User: Which surface of the target does this binder cover? The target is an ACT domain-containing protein from Phycisphaerae, possibly just one domain of it, and the design is a 70-residue minibinder.

Target: MAEWTSVSEFTVSLPDTPGQLASFAARLRKGDIQLKMLEVRSMDMPHSRLTCIPENAEELRMFLRSSDLHYVEREAALLIDDAGHGSFTKTLEEIAAAGINLQTLRGVRLDDGVGYIIRPHECDRDEFNRSIAKA

Starting binder: NVEILEAYEDPNGNWVATVRLNGKIYKAFVKFDKGERDWDFKFRDESGKEVEFSEEEVEEVKKAFKDALQ

Model: It covers the target strand from Tyr71 to Glu75 and a neighbouring patch from Glu122 to Asp126. The binder's first strand pairs with that strand through backbone hydrogen bonds from Leu5, Ala7 and Glu9. Every structure and binding effect here is computed, not measured.

User: What happens to the binder with asparagine in place of Trp15 and glutamine in place of Leu69?

Model: This mutant is predicted to destabilize the complex greatly. Trp15, on the second strand, lay against target Val72 and Arg74, and Leu69, on the helix, also met Arg74. The mutant cannot be placed reliably, perhaps because polar replacements cover that surface poorly.

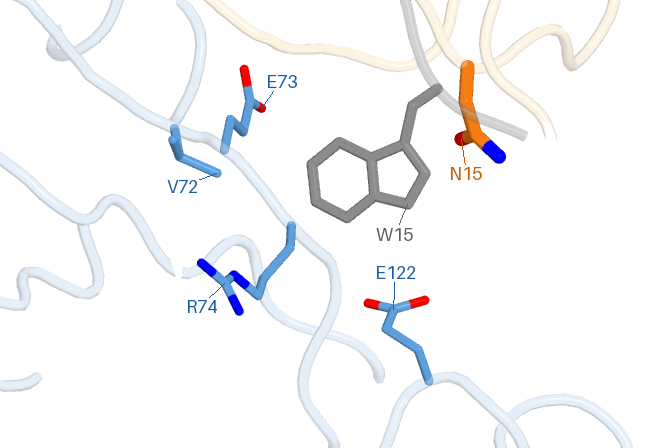
Asparagine in place of Trp15, overlaid on the earlier pose near target Val72, Arg74 and Glu122, with the old side chain gray, the new orange and target residues blue. Dashes in these pictures mark polar contacts in a single prediction; the text follows the consensus of the predictions, so the two can differ.

User: And isoleucine in place of Glu6, with glutamate in place of Ala68?

Model: The pair is inferior by the score. Glu6 touched target Tyr71 and formed a salt bridge with target Arg65, which isoleucine cannot make. Ala68, on the helix, only grazed the target. The new binding arrangement is uncertain.

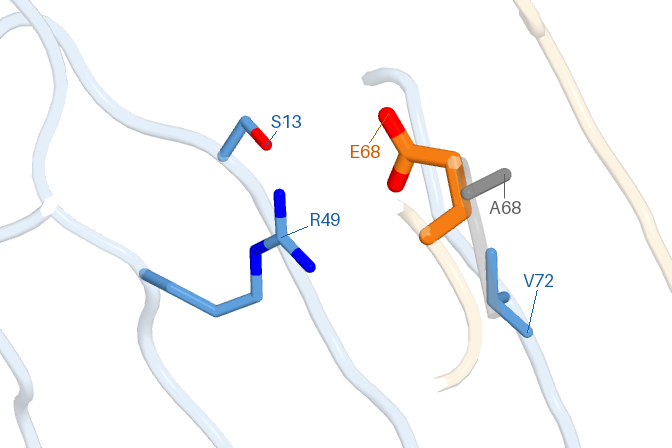
Glutamate in place of Ala68, near target Ser13, Arg49 and Val72.

User: What about glutamate in place of Ala7 and arginine in place of Glu9?

Model: A large destabilization is predicted. Both original residues bonded to the target strand's backbone, with Ala7 against target Val72 and Glu9 bridging to target Arg125. No dependable pose emerges, though a charge beside valine and a reversed charge beside arginine could both be costly.

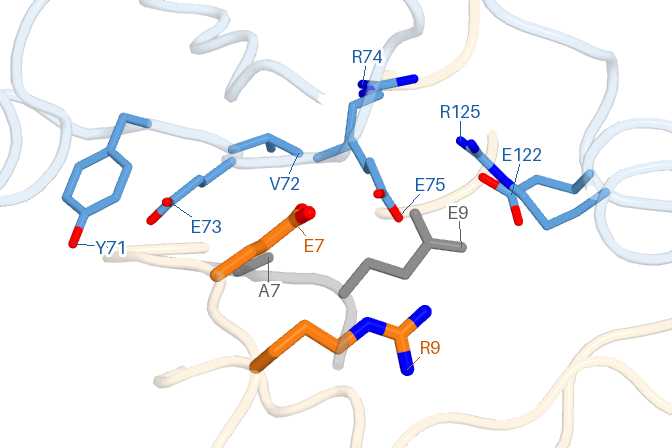
Glutamate in place of Ala7 and arginine in place of Glu9, overlaid on the earlier pose near target Val72, Glu122 and Arg125.

User: How does leucine in place of Glu6 fare with asparagine in place of Asp67?

Model: By the score, it is inferior. Leu6 still meets target Tyr71 but loses the salt bridge to target Arg65. On the helix, Asn67 gains a backbone hydrogen bond to target Arg49, apparently too little to compensate.

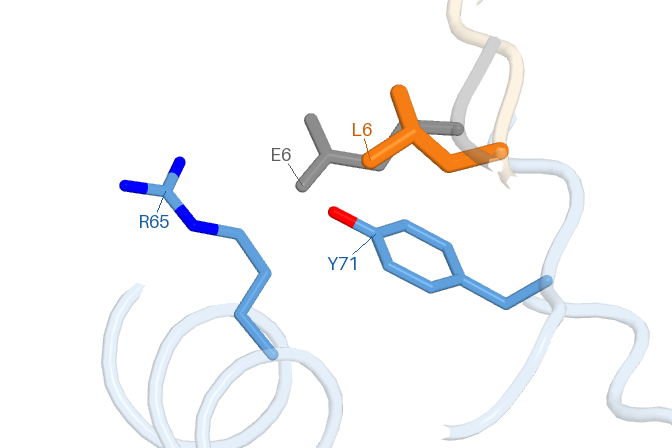
Leucine in place of Glu6, beside target Arg65 and Tyr71.

User: Suppose asparagine in place of Trp15 comes with lysine in place of Ala68?

Model: That mutant is far inferior by the score, and its position on the target is unresolved. Both mutants with Asn15 fare badly, suggesting that the ring over target Val72 and Arg74 matters, although neither isolates it.

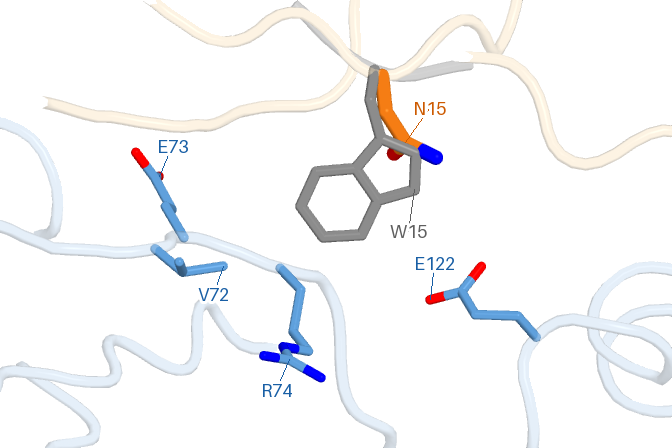
Asparagine in place of Trp15, superimposed on the earlier pose by target Val72, Glu73 and Arg74.

User: What of methionine in place of Ala7 with arginine in place of Glu9?

Model: Predicted stability is about unchanged, so the starting design stays. Met7 keeps alanine's contacts. Arg9 loses its backbone bond to target Glu73 and trades a salt bridge with target Arg125 for one with Glu122. Since those target residues carry opposite charges, either charge at position 9 finds both attraction and repulsion.

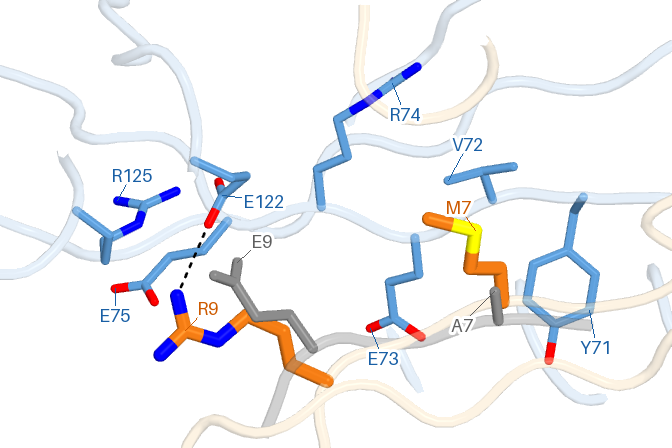
Methionine in place of Ala7 and arginine in place of Glu9, near target Val72, Glu122 and Arg125.

User: And alanine in place of Ile4 with histidine in place of Ala7?

Model: These are predicted to destabilize the complex severely. Ile4 only brushed target His70, while Ala7 sat within the strand pairing. Histidine may fit poorly there, but there is no trustworthy pose to check.

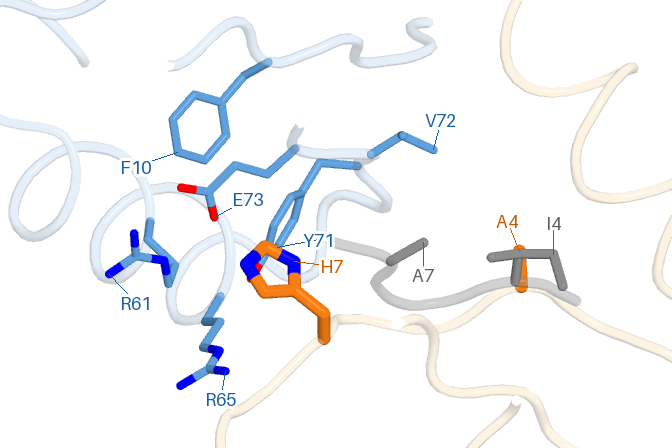
Alanine in place of Ile4 and histidine in place of Ala7, overlaid on the earlier pose near target Tyr71, Val72 and Glu73.

User: What about glutamine in place of Leu5 and aspartate in place of Ala68?

Model: The result is far inferior by the score. Leu5 rested on target His70, and Ala68 lay near target Val72, where a carboxylate might be hard to accommodate. With the mutant's placement uncertain, that remains a guess.

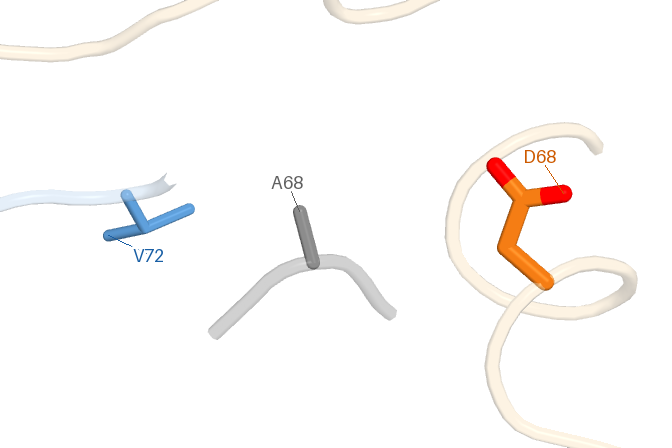
Aspartate in place of Ala68, superimposed on the earlier pose beside target Val72.

User: And phenylalanine in place of Trp39 with aspartate in place of Leu69?

Model: Strong destabilization is predicted, with no reliable binding geometry. Trp39, on the fourth strand, contacted target Glu122, and Leu69 leaned on target Arg74. Aspartate could pair with arginine in principle, but leucine's nonpolar contact may matter more.

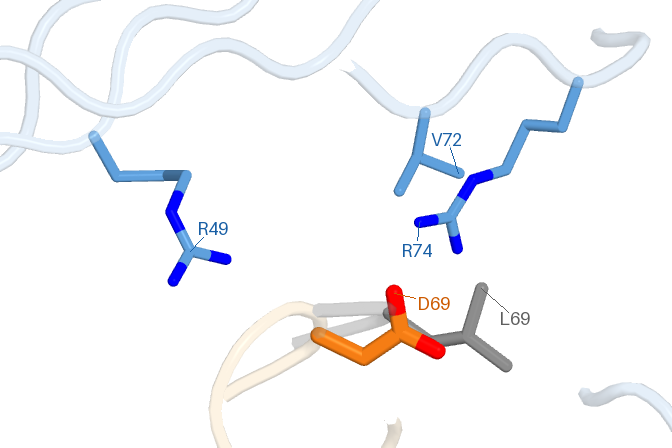
Aspartate in place of Leu69, overlaid on the earlier pose near target Arg49, Val72 and Arg74.

User: What does lysine in place of both Leu5 and Tyr8 do?

Model: It is predicted to stabilize the complex, making this the best design so far. Lys5 preserves the contacts with target His70 and Tyr71, Lys8 still lies against target Glu73, and binder Pro11 gains a backbone hydrogen bond to target Asn129. Lysine's long chain can maintain packing while its charge may suit the nearby glutamate.

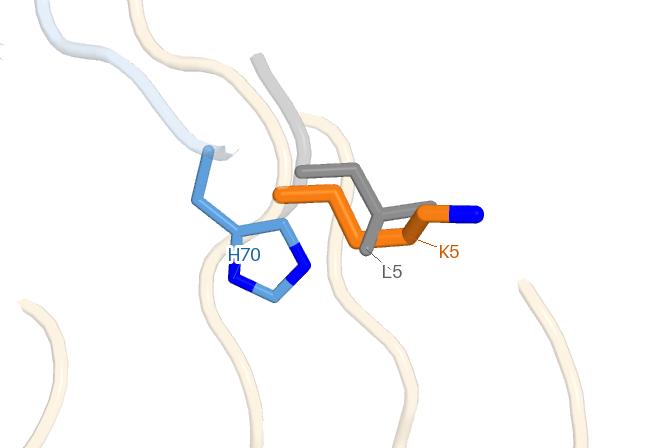
Lysine in place of Leu5, beside target His70.

User: From there, what about tyrosine in place of Lys8 and lysine in place of Gly35?

Model: This is inferior by the score, so Lys8 stays. Tyr8 now hardly reaches target Glu73, while loop position 35 has no lasting target contact either way. That points toward position 8, though losing glycine could also strain the loop.

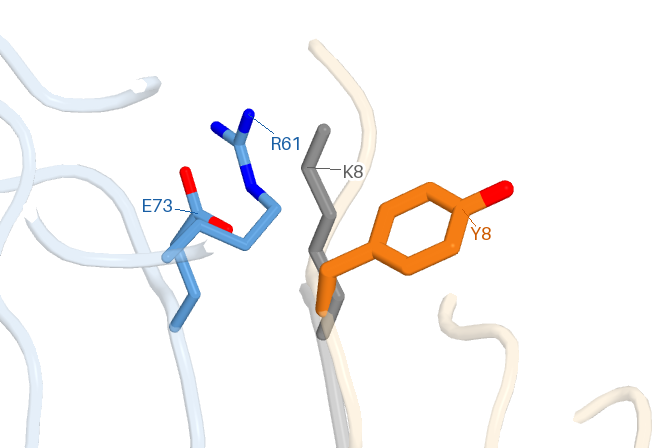
Tyrosine in place of Lys8, near target Arg61 and Glu73.

User: How about histidine in place of Asn12 and phenylalanine in place of Trp39?

Model: The mutant is superior by the score, and both mutations carry forward. Loop residue Asn12 only skimmed target Arg125 and Asp126, whereas His12 hydrogen-bonds to Asp126. Phe39 loses tryptophan's contact with target Glu122, which binder Leu69 now meets. The new bond plausibly helps, but is not tested alone.

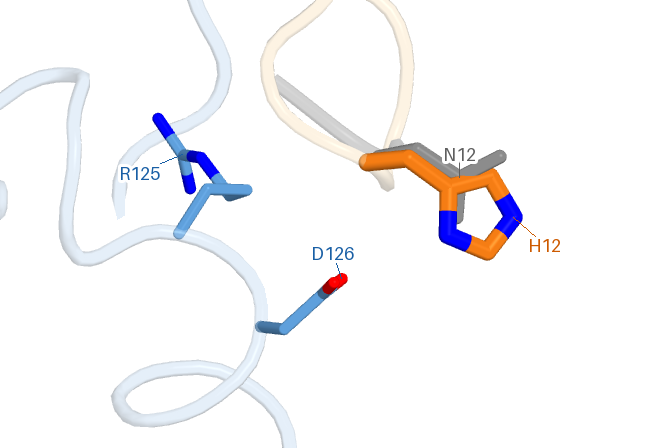
Histidine in place of Asn12, beside target Arg125 and Asp126.

User: And leucine in place of Ala7 with isoleucine in place of Ala68?

Model: Together they are predicted to destabilize the complex greatly. Leu7 keeps the strand pairing and meets target Val72, and Ile68 makes only glancing contact. However, binder Asp67 and Leu69 lose their backbone hydrogen bonds to target Arg49 and Arg74. Added bulk may displace the helix, outweighing new contacts along the first strand.

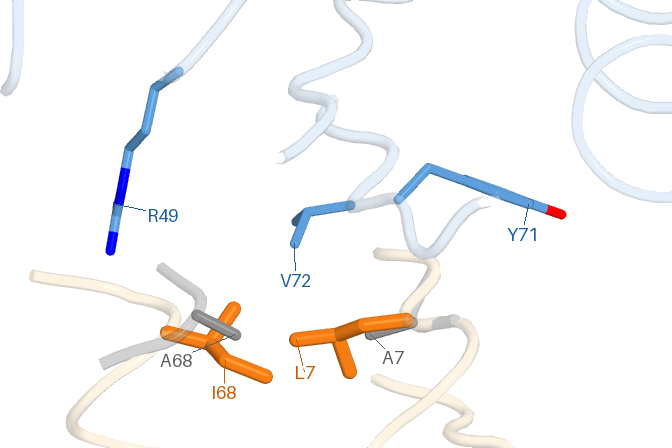
Leucine in place of Ala7 and isoleucine in place of Ala68, near target Arg49, Tyr71 and Val72.

User: What happens with tyrosine in place of Trp15 and valine in place of Phe32?

Model: Stabilization is predicted, and this becomes the best design so far. Tyr15 gives up target Val72 but stays against Arg74, and it both touches and hydrogen-bonds to target Glu122. Val32, on the third strand, keeps target Cys123 and adds Glu122. A ring with a hydroxyl seems suited to this charged patch, though either mutation could contribute.

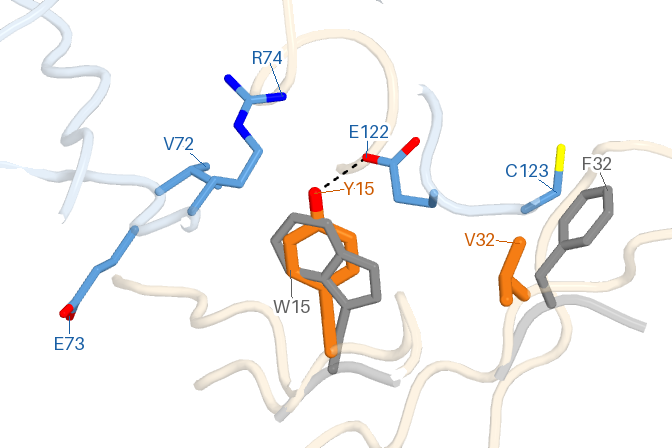
Tyrosine in place of Trp15 and valine in place of Phe32, near target Arg74, Glu122 and Cys123.

User: What about aspartate in place of Ile4 and arginine in place of Glu9?

Model: By the score, this is far inferior. Glu9 engaged target Glu73, Arg74, Glu75 and Arg125, and the mutant has no convincing pose. Arg9 was tolerated earlier alongside Met7, so aspartate, a poor strand former, may share the blame even though Ile4 scarcely met the target.

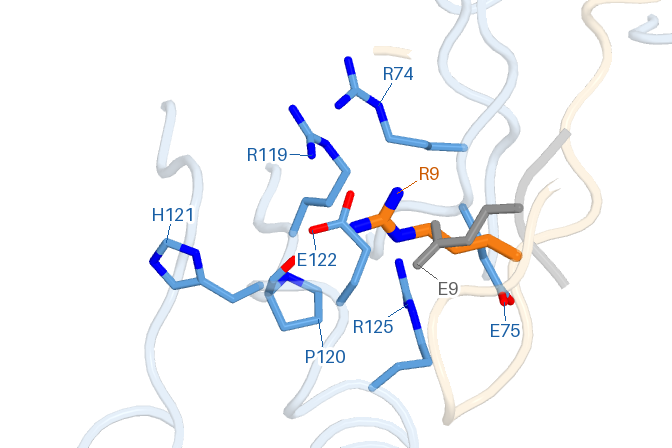
Arginine in place of Glu9, overlaid on the earlier pose near target Arg74, Glu75, Glu122 and Arg125.

User: And leucine in place of Lys5 with valine in place of Ala17?

Model: The score is essentially level, so neither is kept. Leu5 makes the same contacts with target His70 and Tyr71 as lysine, and position 17, on the second strand, has no consistent target contact. The charge at position 5 therefore looks dispensable.

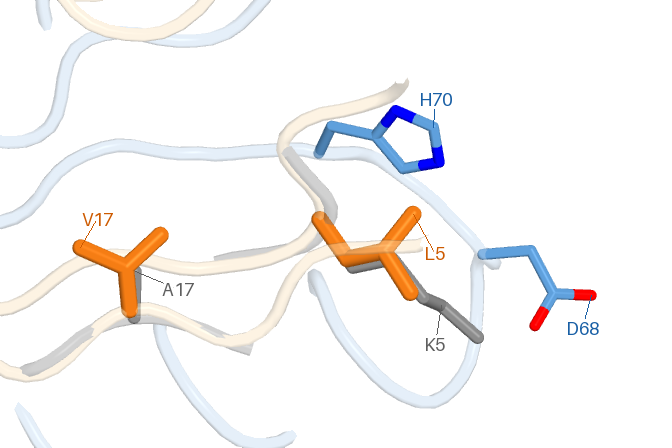
Leucine in place of Lys5 and valine in place of Ala17, with target Asp68 and His70.

User: Which design is best overall?

Model: The one carrying Lys5, Lys8, His12, Tyr15, Val32 and Phe39. It is far superior to the start by the score, with a confidently predicted interface.

Final binder: NVEIKEAKEDPHGNYVATVRLNGKIYKAFVKVDKGERDFDFKFRDESGKEVEFSEEEVEEVKKAFKDALQ

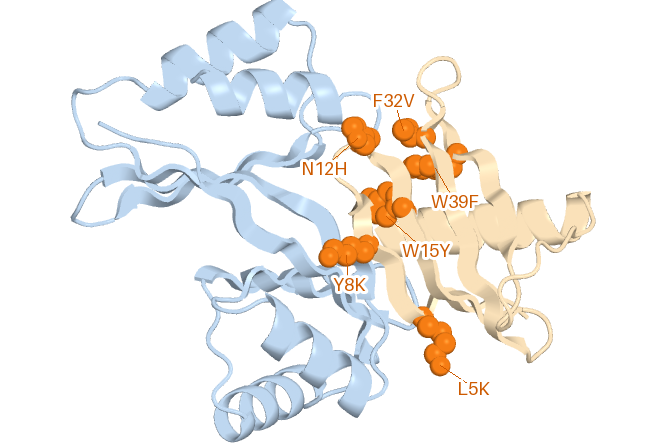
The final complex, with the target pale blue, the binder pale orange and side chains that differ from the start as orange spheres.

User: What does this target want from a binder?

Model: The predictions favor a strand whose positions 5, 7 and 9 pair with the backbone of target Tyr71 and Glu73. Along it, they favor Glu6 for target Arg65, Lys8 for target Glu73 and Glu9 for target Arg125, while either lysine or leucine at position 5 covers target His70.

Beyond the strand, they favor a hydrogen-bonding residue at 12 for target Asp126, an aromatic with a polar tip at 15 for target Arg74 and Glu122, and a compact nonpolar residue at 32 for target Cys123. At the helix end, Asp67 holds target Arg49 and Leu69 holds target Val72 and Arg74, with small Ala68 between them.

Because mutations came in pairs, the warnings are inferences: avoid small polar residues at 15, polar ones at 69, bulk or charge at 68, glutamate or histidine at 7, and loss of the acid at 6.